# Reading a minibinder interface on a rubrerythrin domain

A lysine stands out at this site, reaching from a target helix to hydrogen-bond with the binder's backbone. The target is an archaeal rubrerythrin diiron-binding domain-containing protein, and its partner is a 65-residue minibinder.

Target sequence: MVNVYKCEICEEGYIGDEKPTHCPFCGAHIEYIVLVKDYVKTELLELSDITRKNILAAIDLEAGNAEFYFCAAKNADNVSDATTFKRLAKIESEHASTLAKLIPDEKGSEILRDKDTCHIKNVGNLKESYERETNAIKHYSQFLAETEEPRVIEVFEAIIDIEKDHLTLTEGRF

Starting binder: QEKLSPRFLAQLALQRLAPDSEDEFIDYYDTSDGDASESFREFIDEFLGGKEEYREEFEKLLKQQ

Modelled complex:
């Protein structure tokens, strides 16, 4: 039987026969994936100044990581790593979009920045991937400690779990 | 009243016209360079014979919202 599922984090819909173990778009864990009929949108309350600042920092972090992963995919020396880096780039891009939904009254969020670069050698990108995911977990943990808004807590917690999954993909490979 | 994403509308078009291909499209999209519309067109051409009816259904769904 075909069902419609909805991710509570990125809010994207997925059509399939089975509930996925992870959101195919943002990587959110299975506890965040529900049948669309059971989906309840968590209210987004007025944001504190510190939470708004932290969301903007998180968006910048995610955009930079997405650019890095697209570059790493191009420079990968094997198909498996190229595929993995491309998937990670798409996931980090989805995180940026998800975070942007938390500040919907922010106009023209186009940021002109130098594109993040990557290494020529694949092993360098495996190491940099690990370093970037470690940094992301650190920053999200700091943001979470300063966050009181329930919806933002939910998003930050979910992303931390996702970034931990990413960390395991390169651990011991450089 | 929430606008449905191109990714979801692509899944809906496939569910209507080529059931059981939705998961394959998502796997294709997740590892492609393009956005959902570009990835959908590539997927149709590569795996479903390039049939115009898939593209027409997708475009129809995009316009209805």

All structures and outcomes here are computed, and none has been measured experimentally. Each round makes substitutions in the parent sequence, the best binder so far.

## 1. D30->L + E52->K

D30, in binder helix 2, forms a salt bridge with target R87, while E52, in helix 4, has no stable target contact. What is the net effect of replacing both? A large predicted loss in binding. No reliable pose emerges, and this round cannot apportion the blame.

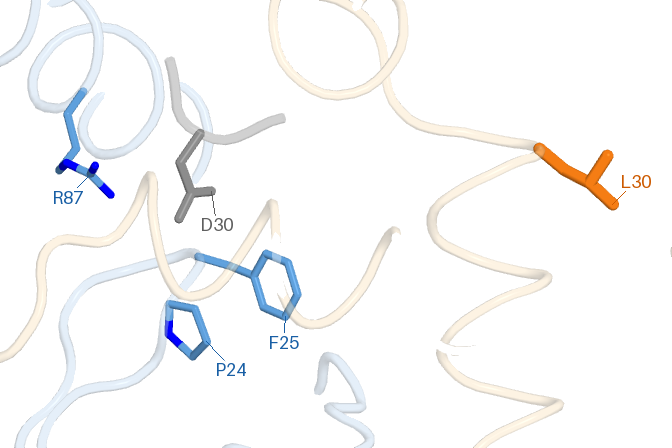
D30->L overlaid on the parent pose near target P24, F25 and R87, with the old side chain gray, the new one orange and target residues blue. The close-ups each come from a single predicted structure, whose polar contacts are dashed; the text follows the consensus of the predictions, so the two can differ.

## 2. L12->R

L12, in binder helix 1, rests against target I15. Is L12->R deleterious to binding? Yes, severely so in the prediction. The binder finds no convincing placement, plausibly because a charged group suits this hydrophobic contact poorly.

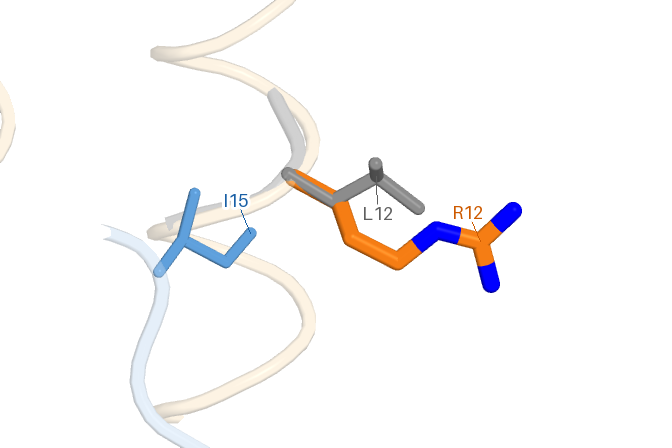
L12->R overlaid on the parent pose beside target I15.

## 3. F8->Q + I26->N

Binder F8 covers the target's strand residues V4, G13 and I15, and binder I26 meets its loop residues P24 and F25. Will two amides engage the target more strongly? No, predicted binding is far weaker. The pose becomes uncertain, probably because polar groups replace nonpolar packing at both patches.

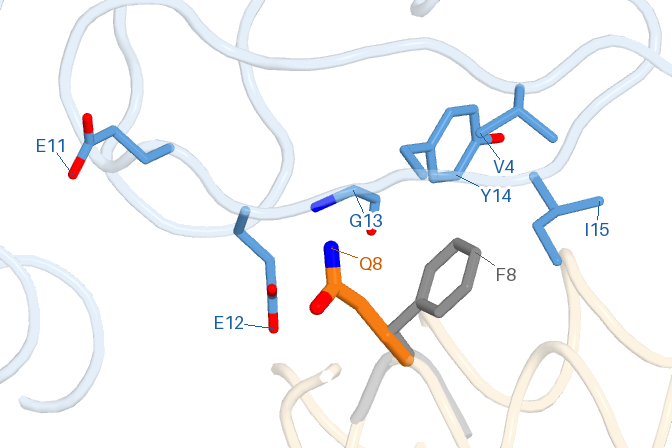
F8->Q overlaid on the parent pose near target V4, G13 and I15.

## 4. F8->R + D20->H

Binder F8 lies on the target's strands, while D20, in helix 2, has no lasting contact. Are these gain-of-affinity substitutions? No, predicted affinity falls sharply. No dependable pose remains. Arginine may be a poor substitute for the ring, though its effect is not isolated.

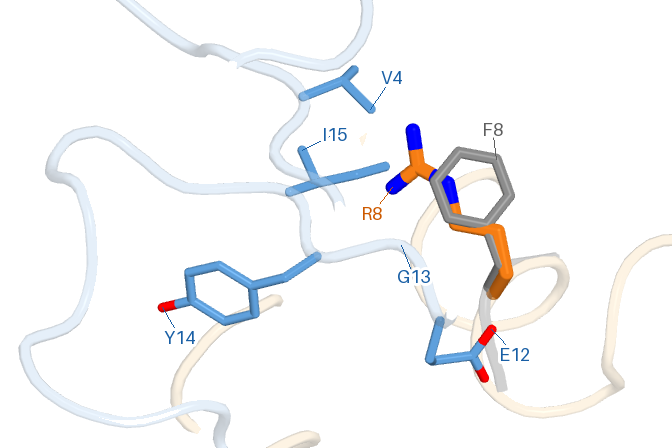
F8->R overlaid on the parent pose near target V4, G13 and I15.

## 5. R7->H

R7, in binder helix 1, leans on target F25 and forms salt bridges with target E12 and E94. Does R7->H weaken the interaction? Yes, the modelled interaction weakens greatly. Placement becomes unreliable, and histidine, shorter and mostly neutral, probably cannot span both glutamates.

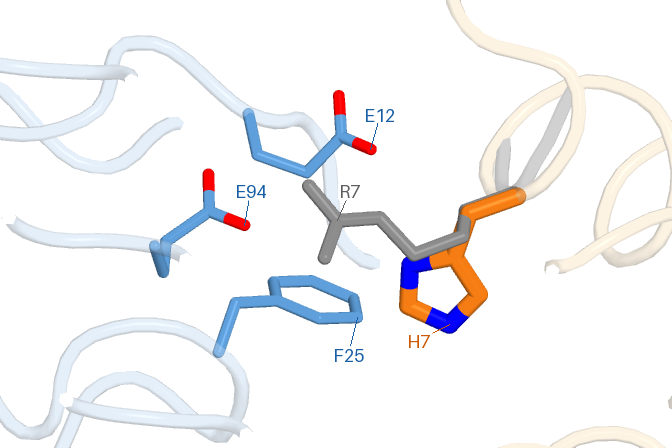
R7->H overlaid on the parent pose near target E12, F25 and E94.

## 6. E2->D

E2, in the binder's opening loop, holds no steady target contact. Would ordering E2->D give us a better binder? No, a far worse one is predicted. Shortening the side chain by one methylene leaves no trustworthy pose, which the contacts do not explain.

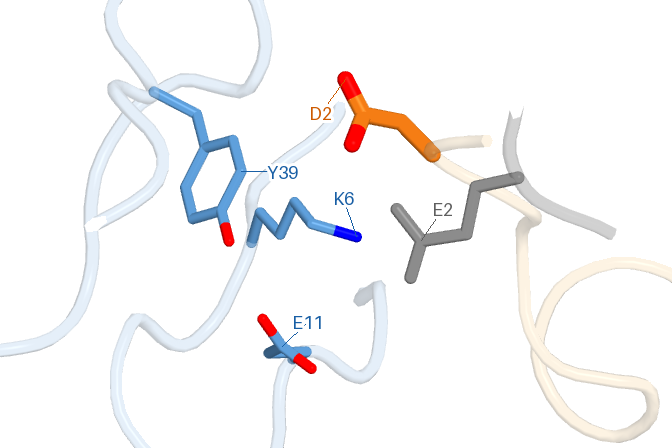
E2->D with target K6, E11 and Y39.

## 7. D20->F

Binder D20 has no regular partner on the target. What is the net effect of placing phenylalanine there? A large loss in computed binding. The pose is unresolved, and the contacts offer no reason.

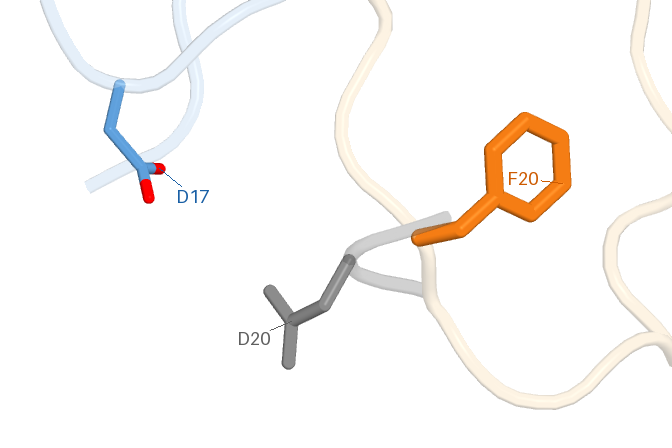
D20->F overlaid on the parent pose near target D17.

## 8. L12->I + D33->N

Binder L12 touches target I15, and the binder's loop residue D33 pairs with target K86. Are these conservative substitutions deleterious? Yes, strongly, by prediction. No clear pose survives. Altered branching could disturb the packing, and the amide gives up the charge needed for a salt bridge, so either may matter.

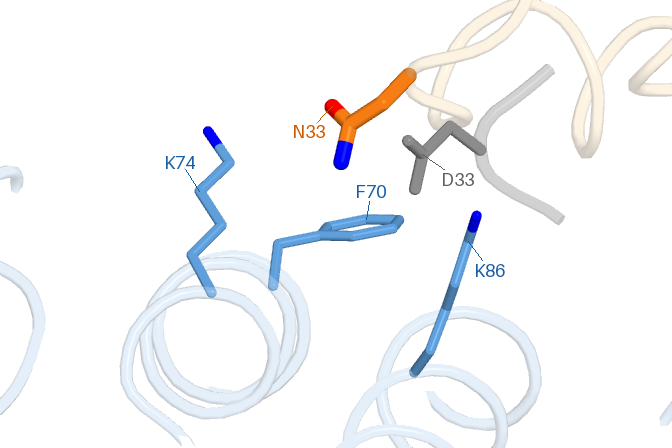
D33->N with target F70, K74 and K86.

## 9. F8->A + D30->L

Binder F8 contacts target V4, G13 and I15, while binder D30 pairs with target R87. Will this variant engage more strongly? No, it is predicted to bind less strongly.

A8 reaches only target G13, and L30 settles against target P24. Other contacts rearrange: binder Q11, for example, loses its hydrogen bond to target G13 but gains packing against Y14. The smaller footprint at position 8 is a plausible cost.

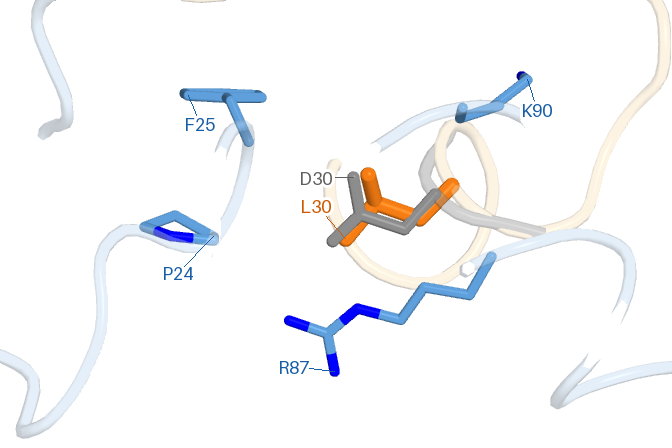
D30->L with target P24, F25, R87 and K90.

## 10. S5->H + G34->K

In the binder's loops, S5 hydrogen-bonds to target E12, and the G34 backbone to target K90. Does this pair of substitutions gain affinity? No, expected affinity drops steeply. There is no reliable pose. Histidine may fit badly beside E12, or the new lysine may repel K90.

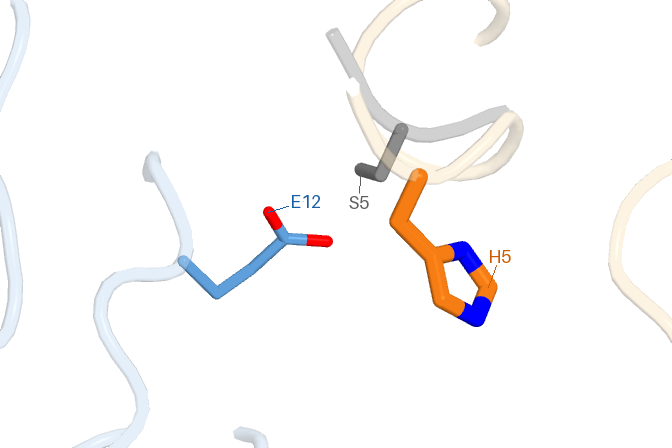
S5->H overlaid on the parent pose beside target E12.

## 11. R7->H + F8->N

Binder R7 bridges target E12 and E94, and neighboring F8 covers the strands. Does replacing both weaken the interaction? Yes, drastically, in the prediction. Placement is again uncertain. R7->H was very costly alone, so we cannot tell what F8->N adds.

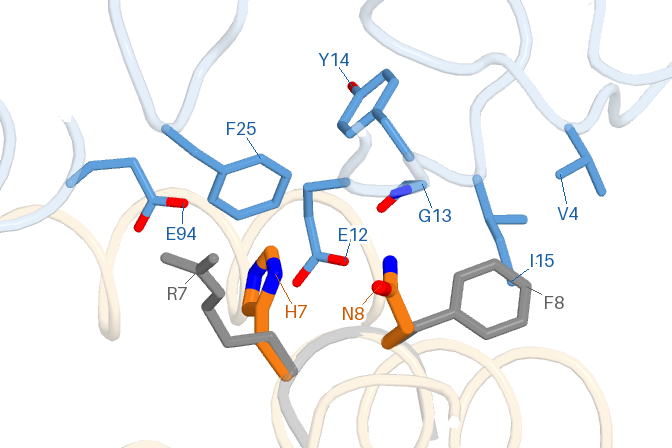
R7->H + F8->N overlaid on the parent pose near target V4, E12, I15, F25 and E94.

## 12. D30->L + F47->Y

Binder D30 pairs with target R87, while F47, in helix 3, makes no persistent target contact. Would ordering this variant give us a better binder? Yes, a far better one is predicted, and it becomes the parent sequence.

L30 lies against R87 without the salt bridge, and Y47 still has no steady partner. Binder D23 gains packing against target Y14, while binder Y29 loses its packing against target K90. Leucine may suit the hydrocarbon stretch of arginine, or tyrosine may help the binder's fold. D30->L also appeared in two losing pairs, and neither substitution can claim the gain alone.

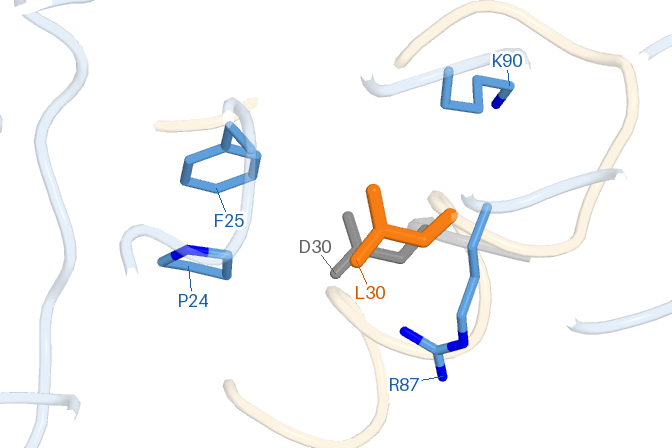
D30->L with target P24, F25, R87 and K90.

## 13. D27->Y + D33->Q

In the new parent sequence, D27 forms a salt bridge with target R87. Binder D33 forms one with target K86, and its backbone bonds to target R113. What is the net effect of replacing both acids? A heavy loss in predicted binding. No credible pose remains, suggesting that this basic face favors negative partners.

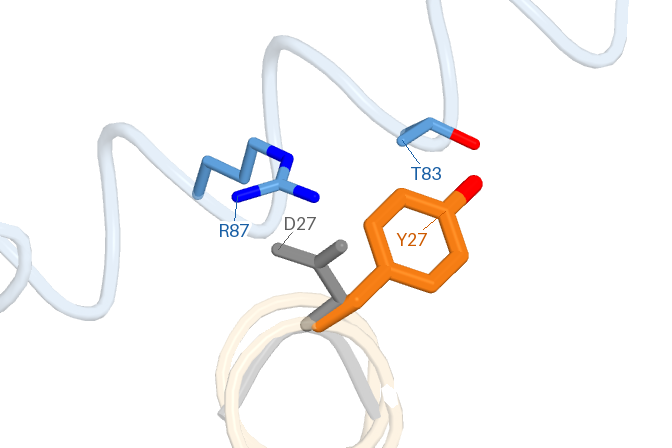
D27->Y overlaid on the parent pose near target T83 and R87.

## 14. T31->Q + G34->F

T31, ending binder helix 2, touches target R87, and the binder's G34 backbone bonds to target K90. Is enlarging both deleterious? Yes, computed binding suffers badly. F34 keeps its backbone bond and Q31 makes one to target K86, but the salt bridge from D27 to target R87 disappears, as does D23's packing against target Y14. The added bulk may unsettle helix 2.

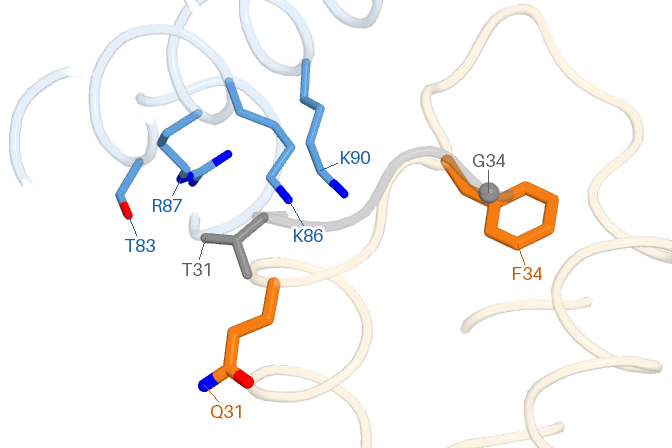
T31->Q + G34->F with target T83, K86, R87 and K90.

## 15. E52->K

Binder E52 has no stable contact across the interface. Will reversing its charge let the binder engage more strongly? No, far less strongly, by prediction. K52 finds no steady partner either, yet the pose shifts, and binder D23, I26 and T31 lose packing against target Y14, F25 and R87, respectively. The effect is presumably indirect, and may have contributed in round 1.

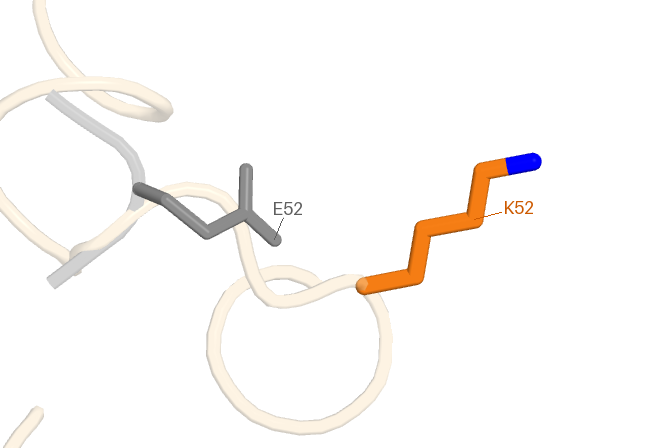
E52->K with the old binder overlaid on the new pose and no target residue close enough to draw.

## 16. E22->V

E22, in binder helix 2, only grazes target I15. Is E22->V a gain-of-affinity substitution? Yes, predicted affinity improves, and V22 joins the parent sequence. Valine also just brushes I15, and binder D23 loses packing against target Y14, so the contacts hardly explain the gain. Removing a charge beside a hydrophobic patch may help.

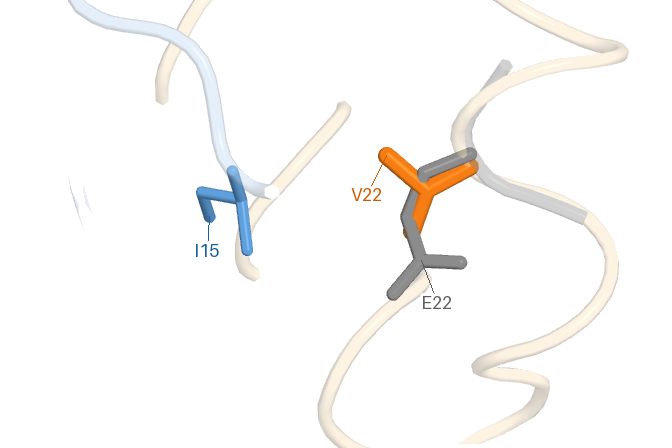
E22->V beside target I15.

## 17. G34->A

Binder G34 bonds to target K90 through its backbone. Does adding a methyl group weaken the interaction? No, modelled binding is essentially unaffected, and the parent sequence keeps glycine. A34 preserves the bond, and binder Y29 regains packing against K90. A small side chain apparently fits here.

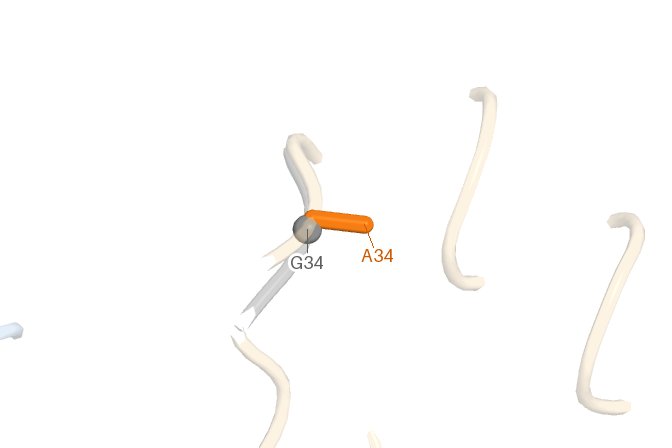
G34->A, with no target residue close enough to draw.

## 18. S32->P

The binder's loop residue S32 also offers its backbone to target K90. Would ordering S32->P give us a better binder? No, a much worse one is expected. P32 presses against target F70 and K90, but both it and binder Y29 now lack their backbone bonds to K90. Binder L12 loses target I15, and D23 its hydrogen bond to target Y14. Proline's constrained backbone probably reshapes the loop and displaces the binder.

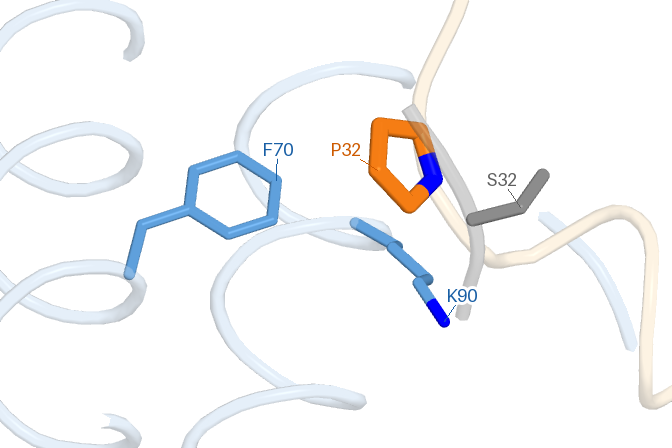
S32->P near target F70 and K90, with the old binder overlaid on the new pose.

## What the target wants

The best design carries E22->V + D30->L + F47->Y and is predicted to bind far better than the start, with a confidently modelled interface.

Final binder: QEKLSPRFLAQLALQRLAPDSVDEFIDYYLTSDGDASESFREFIDEYLGGKEEYREEFEKLLKQQ

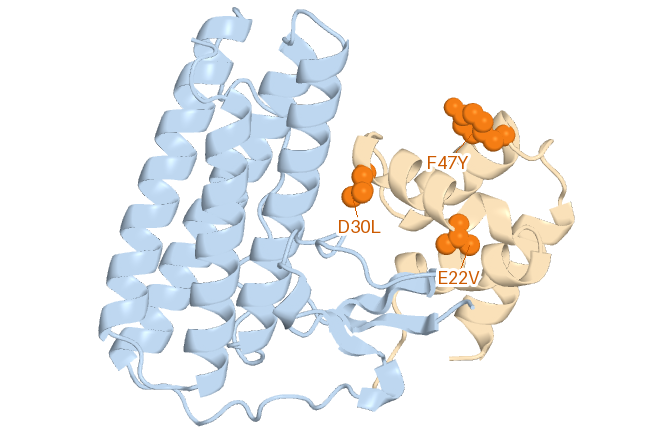
The final complex, with the target pale blue, the binder pale orange and the substituted side chains as orange spheres.

On binder helix 1, the predictions favor arginine at 7 between target E12 and E94, an aromatic ring at 8 over V4, G13 and I15, and leucine at 12 against I15. Binder S5 and Q11 add hydrogen bonds to the strands, and Q15 rests against target V2 and I15.

On helix 2, they favor hydrophobic I26 against target Y14 and F25, with binder D23 hydrogen-bonding to Y14 and valine at 22. The acids D27 and D33 complement target R87 and K86. Leucine at 30 is favored in combination with tyrosine at 47. Target K90 calls for well-placed backbone at binder positions 29, 32 and 34, with glycine or alanine at 34.

The predictions disfavor histidine at 7, arginine at 12 and proline at 32, and every pair that replaced F8 also lost ground. E2->D, D20->F and E52->K are costly too, so a position without steady target contacts is not automatically free to change.